The starting design was an 82-residue minibinder that rested its first and third helices and its C-terminal loop against a tetratricopeptide repeat protein from Bacillaceae.

Target sequence: MNRYEESYHLYDEGMVRFENGDYPSSLNCFLKSCELNEHFKTYSRIGECLTKLGKQNESVTYMKKAFELNPNNDKVSLQYSEALIMSGNIIRAREILIRLIDRNSSYKPAKIVLDKISRLNK

Starting binder sequence: MSKSERLLEELLKYGRANAKILQAVYGSSKAVRKAAVNGLVDVFLARKGVKLSKKNLKKVKRLARFNLSDLVDPNDDDDDDD

Predicted starting complex, target first:
Amino acid sequence: MNRYEESYHLYDEGMVRFENGDYPSSLNCFLKSCELNEHFKTYSRIGECLTKLGKQNESVTYMKKAFELNPNNDKVSLQYSEALIMSGNIIRAREILIRLIDRNSSYKPAKIVLDKISRLNK
Amino acid sequence: MSKSERLLEELLKYGRANAKILQAVYGSSKAVRKAAVNGLVDVFLARKGVKLSKKNLKKVKRLARFNLSDLVDPNDDDDDDD
């Protein structure tokens, strides 16, 4: 089986388990999928699984990977910006949030987060 | 690397090299975005002189839509299944 086909099957199985709430098993499927073929959706799902499992530090690493592969995805941009805030990189998080709001001015979660960090910085 | 894996790798490279064609359907319906990727696959295979069975063509198109979904819509949720 070629790696693109196998990776897709693992991603699909990971989604089934994710939707059923089996986050440890889902995480394992997504990790194997990314080993064969990187994809931003898979990295985002890994980050979500890790957050559900209480492993926020590991989740940040995968949210970064997802963002780097698809920086124009609104959900991924927000998820990574929030992770950057938690790790103290406010300047970079603000840049991402401003660009997100510029391309999607109706995306309220980004405005809420940006307002919060603006109060912290001045 | 198998012949099928090499073909997929080349197809995905071709899609990224022709991103402008795919990006032209940004904001269109899901059906239009799906058709754009499917059409890109048809053109690629024709240029390579490769003919696939109906089953394999459907699989290749599904893999291309998954791997190139960000080019037709950065927020594409990729839940199609044909």
């Amino acid at each position: 089986m070629n790696r693109y086909e196998e990776s897709y099957h693992l991603y699909d199985e990971g989604m089934v388990r994710f939707e059923n709430g089996d986050y440890p098993s889902s995480l394992n499927c997504f990790l194997k999928s990314c080993e064969l073929n990187e994809h931003f959706k898979t990295y985002s799902r890994i980050g979500e699984c890790l957050t559900k499992l209480g492993k926020q530090n590991e989740s940040v690493t995968y949210m970064k990977k997802a963002f780097e592969l698809n920086p124009n995805n609104d959900k991924v941009s927000l998820q990574y910006s929030e992770a950057l805030i938690m790790s103290g990189n406010i300047i970079r998080a603000r840049e991402i949030l401003i660009r997100l709001i510029d391309r999607n001015s109706s995306y309220k979660p980004a405005k809420i987060v940006l307002d919060k960090i603006s109060r912290l910085n001045k | 690397m198998s012949k099928s894996e090499r073909l997929l790798e080349e197809l995905l490279k071709y899609g990224r090299a022709n991103a402008k064609i795919l990006q032209a359907v940004y904001g269109s319906s899901k059906a239009v975005r799906k058709a754009a990727v499917n059409g890109l696959v048809d053109v690629f295979l024709a240029r390579k002189g490769v003919k696939l069975s109906k089953k394999n063509l459907k699989k290749v198109k599904r893999l291309a839509r998954f791997n190139l979904s960000d080019l037709v819509d950065p927020n594409d949720d990729d839940d199609d299944d044909d």

All structures described here, and all gains, losses and neutral effects, were estimated by computation rather than measured.

In binder helix 1, Ser4, Glu5, Leu8, Glu9 and Leu12 gathered around target Asn2, Arg3 and Tyr4. In helix 3, Lys59, Arg62 and Leu63 covered target Tyr4, Glu5 and Tyr8, while binder Phe66 and Asn67 extended the interface to target Tyr11, Asn37 and His39. Binder loop residues 74 to 76 met target Lys41, Asn70, Asn72, Asn73 and Asp74. Each round mutated the best binder so far, termed the template, and only improvements were carried forward.

Round 1 tested E9L+F66L. Binder Glu9 had formed a salt bridge with target Arg3 and touched Tyr4, and binder Phe66 had nestled against target Tyr8, Tyr11 and His39. With these mutations, the binder likely ranked far below the template. It could not be placed reliably on the target, so neither new contacts nor the share of each mutation could be assigned.

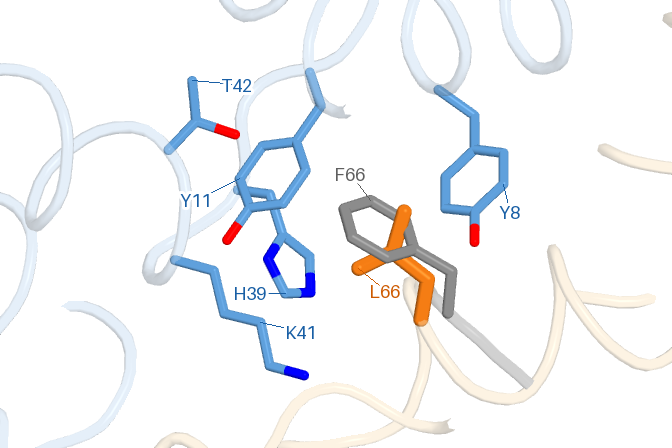
F66L with target Tyr8, Tyr11, His39, Lys41 and Thr42, showing the old side chain in gray, the new in orange and target residues in blue. Dashes in these pictures mark polar contacts in a single prediction; the text goes by what most predictions agree on, which may be fewer bonds.

Round 2 introduced E9D+K59Q, at residues that had formed salt bridges with target Arg3 and Glu5, respectively. The resulting design was predicted to bind about as tightly as the template. Binder Asp9 kept its salt bridge and added a hydrogen bond to target Tyr4, whereas binder Gln59 touched target Glu5 without pairing charges. A gain and a loss may have cancelled.

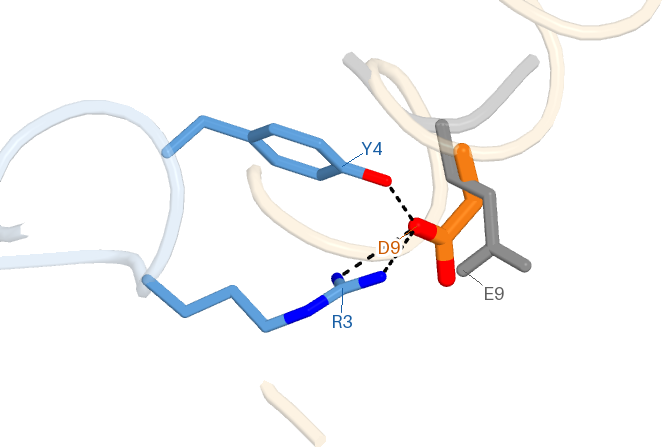
E9D with target Arg3 and Tyr4.

Round 3 examined N67H+D77G. Binder Asn67 had hydrogen-bonded to target Asn37, and binder Asp77 had only grazed target Lys41. The change did not appreciably alter computed affinity. His67 kept that bond and added one to the backbone of target Tyr4, while Gly77 remained peripheral. The binder loop traded some contacts for others, apparently without net benefit.

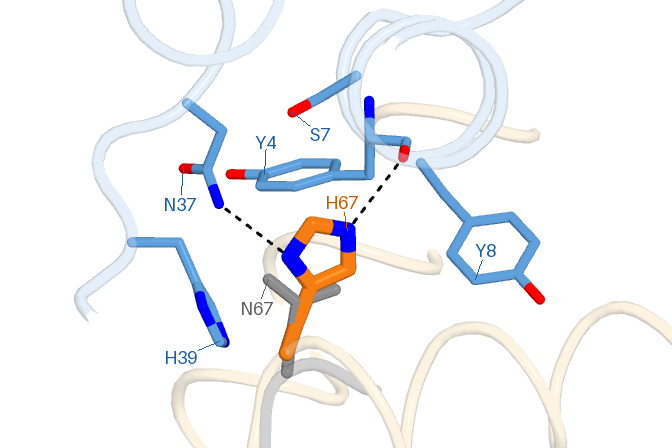
N67H with target Tyr4, Ser7, Tyr8, Asn37 and His39.

In round 4, N75D replaced a loop asparagine that had touched and hydrogen-bonded to target Asp74. The mutation was predicted to be favorable for binding and entered the template. Asp75 itself only brushed target Asn73 and Lys75, but binder Pro74 and Tyr26 gained hydrogen bonds to the target backbone at Asp74 and Asn72, and binder Phe66 reached target Lys41. The benefit may therefore have come from repositioning the loop, although Pro74 gave up some earlier contacts.

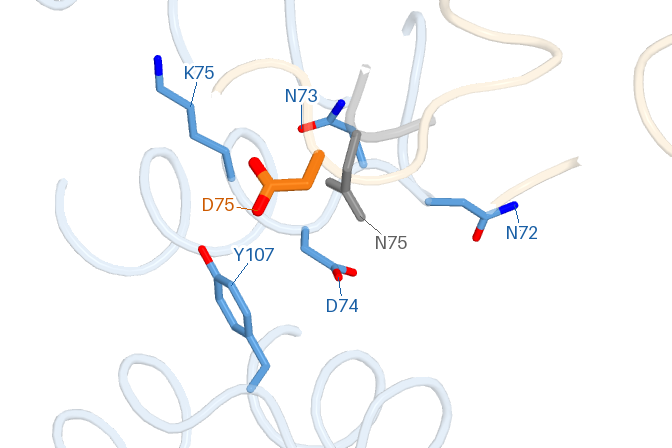
N75D with target Asn72, Asn73, Asp74, Lys75 and Tyr107.

Round 5 tested E9D+D75G, altering the partner of target Arg3 and the aspartate lying loosely by target Asn73 and Lys75. The mutant was classified as affinity-enhancing in the predictions and became the template. Binder Asp9 held target Arg3 while touching and hydrogen-bonding to Tyr4, and binder Asp73 gained a salt bridge with target Lys41. Glycine may have let the loop settle while removing a negative charge near target Asp74, but neither mutation was tested alone.

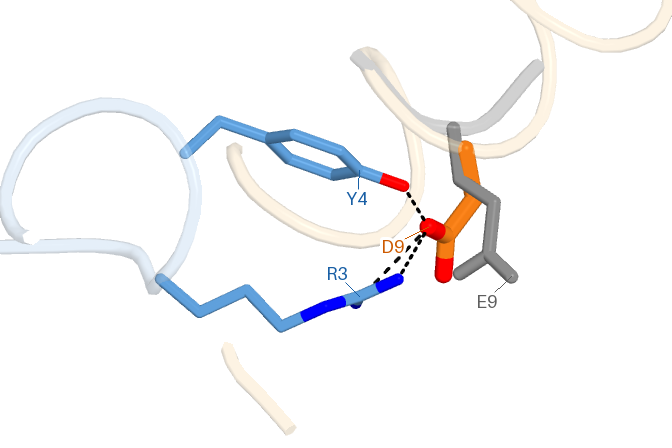
E9D with target Arg3 and Tyr4.

Round 6 introduced E5D+D70G. Binder Glu5 had spanned target Asn2, Arg3 and Tyr4, engaging both the charge and the backbone of Arg3, and binder Asp70 had leaned on target Phe40 and Asn70. With this pair, the binder likely ranked below the template. Asp5 kept the backbone hydrogen bond but lost the salt bridge, and Gly70 made only a backbone bond to target Asn70. Shorter reach at either site could account for the decline.

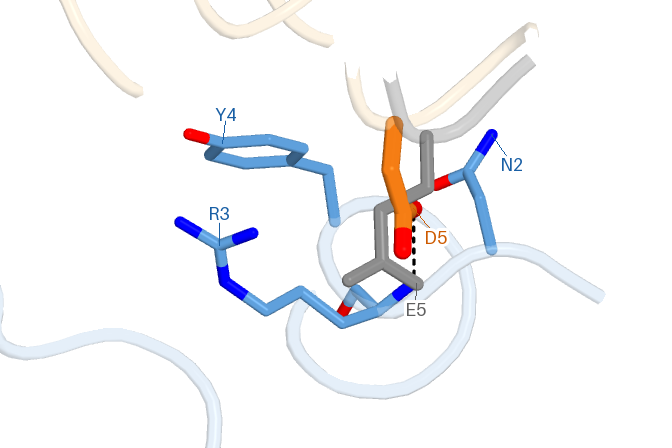
E5D with target Asn2, Arg3 and Tyr4.

In round 7, E5K+K59R changed the salt-bridge partners of target Arg3 and Glu5, respectively. The result was modelled as a looser binder than the template. Arg59 preserved its bridge, but Lys5 contacted only target Asn2, and binder Asp9 lost its bonds to target Arg3 and Tyr4. A positive charge beside that arginine plausibly disturbed the whole polar cluster.

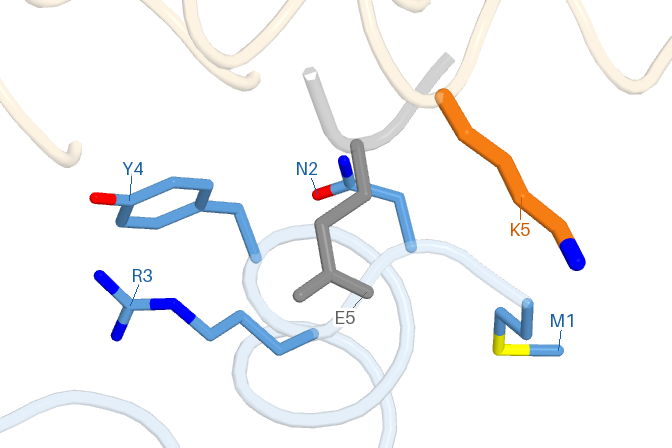
E5K with target Met1, Asn2, Arg3 and Tyr4.

Round 8 examined D79R+D80S in the binder tail, where Asp79 had skimmed target Met15 and Asp80 had no lasting partner. The change left predicted affinity about the same. Neither new residue engaged the target consistently, suggesting that charge mattered little at these positions.

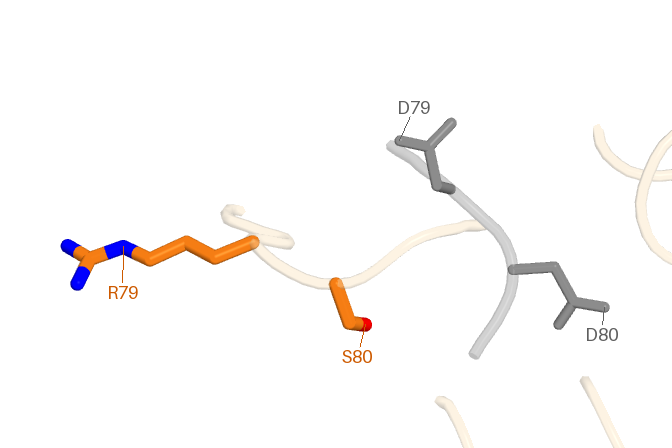
D79R+D80S, with the previous binder superimposed on the new pose and no target residue near enough to draw.

In round 9, N67D placed a charge on the residue that had hydrogen-bonded to target Asn37. It was computed to be neutral for binding. Asp67 retained the bond and added one from its backbone to target His39. Together with the histidine variant, this suggested that several polar side chains could serve here.

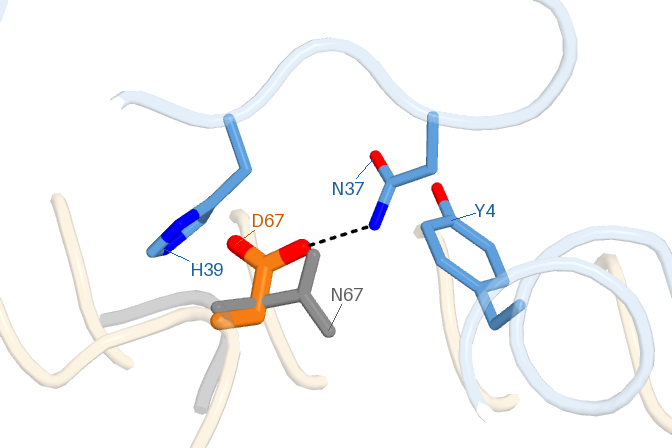
N67D with target Tyr4, Asn37 and His39.

Round 10 tested S2N, at a serine in marginal contact with target Asn2. The predictions classed this mutant as affinity-neutral. The new asparagine merely brushed target Met1 and Asn2, probably too lightly to matter.

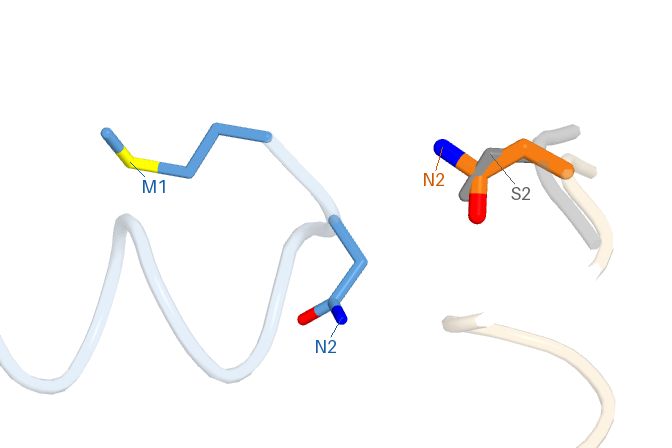
S2N with target Met1 and Asn2.

Round 11 introduced M1W+F66V. Binder Met1 had grazed target Arg3, while binder Phe66 had fitted among target Tyr8, Tyr11, His39 and Lys41. With these mutations, the binder was expected to rank far below the template. Trp1 found no stable partner, and Val66 no longer reached target Tyr11 or Lys41, making loss of the ring the likelier cause.

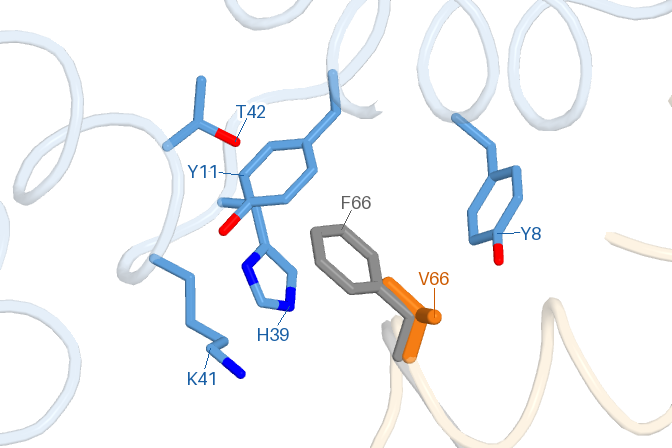
F66V with target Tyr8, Tyr11, His39, Lys41 and Thr42.

Round 12 evaluated F66Q alone, replacing the same ring between target Tyr8, Tyr11, His39 and Lys41. The design was predicted to bind far more loosely than the template. Gln66 kept the backbone hydrogen bond to target His39 but packed only against Tyr8. A flexible amide seemed a poor substitute for a broad, nonpolar face.

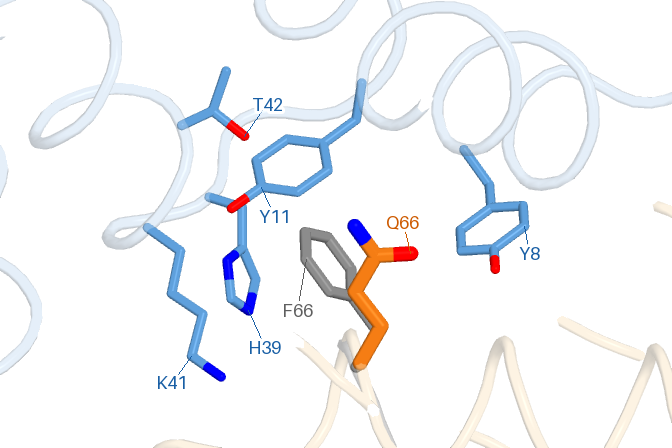
F66Q with target Tyr8, Tyr11, His39, Lys41 and Thr42.

In round 13, S4L+R62D replaced a serine hydrogen-bonded to target Asn2 and an arginine lying against target Tyr8. The change decreased computed affinity. Leu4 lacked the hydroxyl for that bond, and the short Asp62 made no persistent target contact. Either loss could have been responsible.

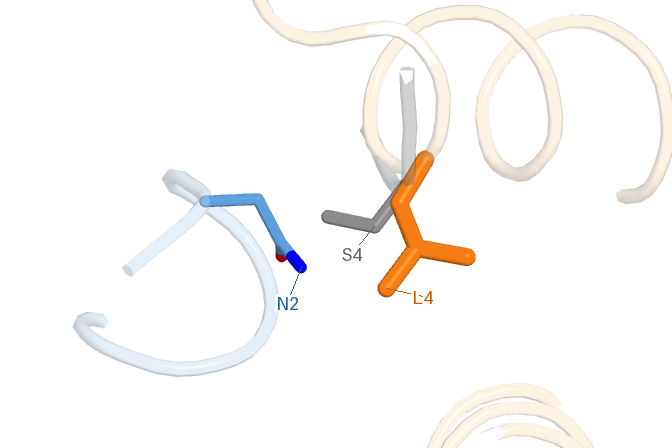
S4L with target Asn2.

Round 14 tested L63K, at a leucine seated against target Tyr4, Glu5 and Tyr8. It was predicted to be strongly unfavorable for binding. Lys63 lost target Tyr4 and formed no salt bridge with target Glu5, while binder Ser4 and Glu5 lost their hydrogen bonds. The space between the two tyrosines appeared to call for a hydrophobic side chain, despite the nearby acid.

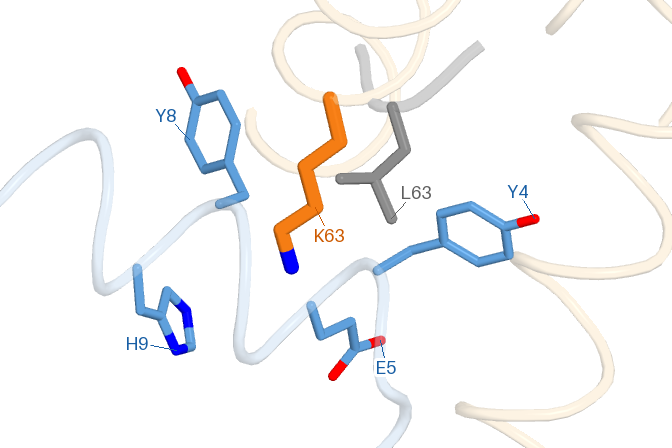
L63K with target Tyr4, Glu5, Tyr8 and His9.

Round 15 examined L40F+D76N, in helix 2 and the loop, where neither template residue had a lasting target contact. The mutant was computationally classified as affinity-enhancing and became the template. Phe40 stayed off the interface, whereas Asn76 hydrogen-bonded to target Asp74 and packed against it and Tyr107, although binder Asp70 and Asp73 lost contacts. Exchanging an acid for a neutral hydrogen-bond donor probably allowed the approach to target Asp74, but an effect of Phe40 on the binder's fold could not be excluded.

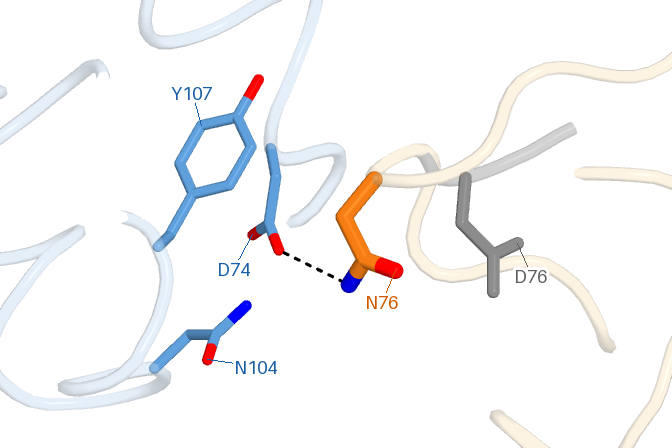
D76N with target Asp74, Asn104 and Tyr107.

In round 16, E5L+K59M substituted nonpolar residues for the charged partners of target Arg3 and Glu5. With both in place, the binder likely ranked below the template. Leu5 still touched target Asn2 and Tyr4, and Met59 still touched target Glu5, but both salt bridges and the bond to the Arg3 backbone were gone. Packing alone apparently did not compensate.

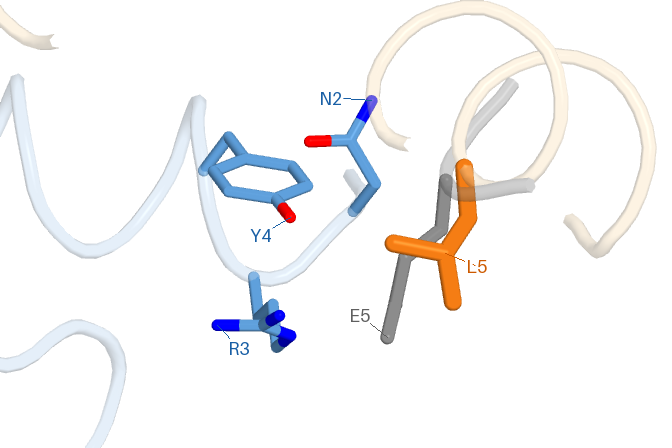
E5L with target Asn2, Arg3 and Tyr4.

Round 17 evaluated A46K+G75S. Binder Ala46, in helix 2, had no regular target partner, and binder Gly75 had shared a backbone hydrogen bond with target Lys75. The resulting binder was modelled as weaker than the template. Lys46 remained unengaged, Ser75 lost the backbone bond, and binder Asn76 shifted from target Asp74 and Tyr107 to Lys75. The earlier loop shape may have depended on glycine's flexibility, though the two mutations were not separated.

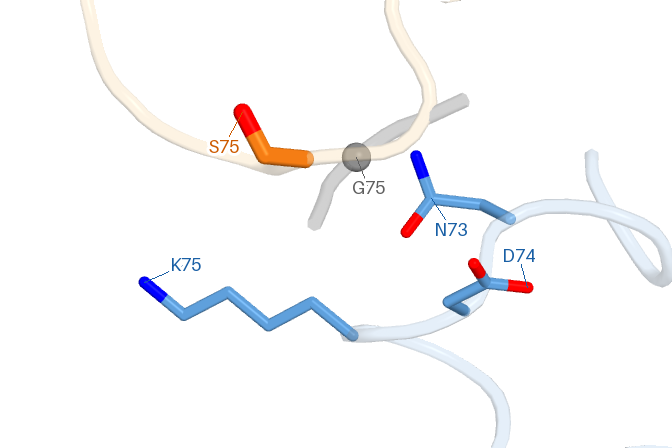
G75S with target Asn73, Asp74 and Lys75.

Round 18 introduced L8Y+F66I, replacing a leucine on target Tyr4 and the ring among target Tyr8, Tyr11, His39 and Lys41. The change greatly decreased predicted affinity. Binder Tyr8 spread across target Asn2, Tyr4 and Glu5, but Ile66, like valine, missed target Tyr11 and Lys41. This again pointed to an aliphatic side chain failing to fill the ring's site.

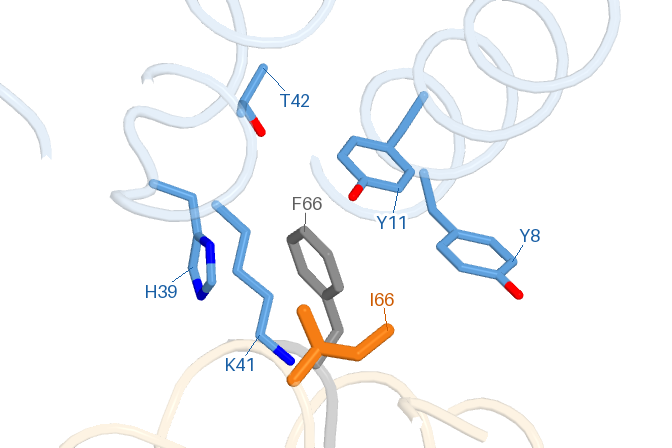
F66I with target Tyr8, Tyr11, His39, Lys41 and Thr42.

In round 19, F66Y added a hydroxyl to the ring that contacted target Tyr8, Tyr11, His39 and Lys41. The predictions classed the mutant as affinity-reducing, though less severely than the other variants at this position. Tyr66 kept these contacts and gained a hydrogen bond to target Thr42, so the contacts did not explain the decline. Burying or accommodating the hydroxyl may have cost more than the bond returned.

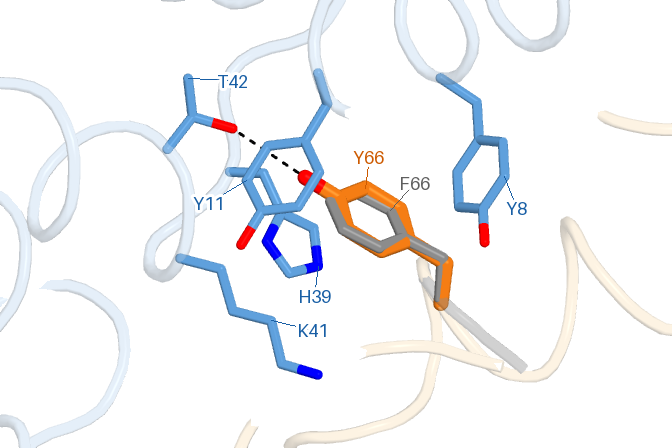
F66Y with target Tyr8, Tyr11, His39, Lys41 and Thr42.

The best design was that of round 15, carrying E9D+L40F+N75G+D76N relative to the start. It was predicted to bind far better than the starting design, with a confidently modelled interface.

Final binder sequence: MSKSERLLDELLKYGRANAKILQAVYGSSKAVRKAAVNGFVDVFLARKGVKLSKKNLKKVKRLARFNLSDLVDPGNDDDDDD

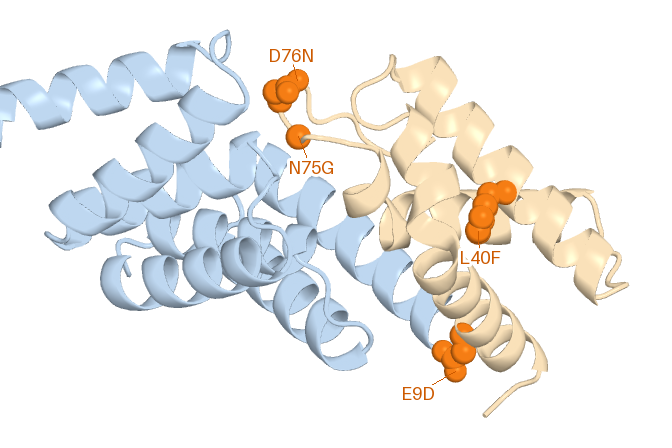
The whole final complex, with the target in pale blue, the binder in pale orange and side chains that differ from the start as orange spheres.

Overall, the predictions favored a hydrophobic center on binder helix 3, with Phe66 among target Tyr8, Tyr11, His39 and Lys41, and Leu63 between target Tyr4 and Tyr8. Around it they favored binder Glu5 and Asp9 as acids facing target Arg3, Ser4 as a hydrogen-bond partner for target Asn2, and a long side chain at position 62 over target Tyr8, although these preferences came from paired mutations. In the binder loop, Gly75 followed by neutral Asn76 best suited target Asp74, Lys75 and Tyr107. Binder positions 2, 67, 77, 79 and 80 tolerated the substitutions tried, and the need for a positive charge at 59 remained unresolved. The predictions argued against replacing Phe66, even with tyrosine, against lysine at 63 and, less directly, against shortening Glu5 or removing its negative charge.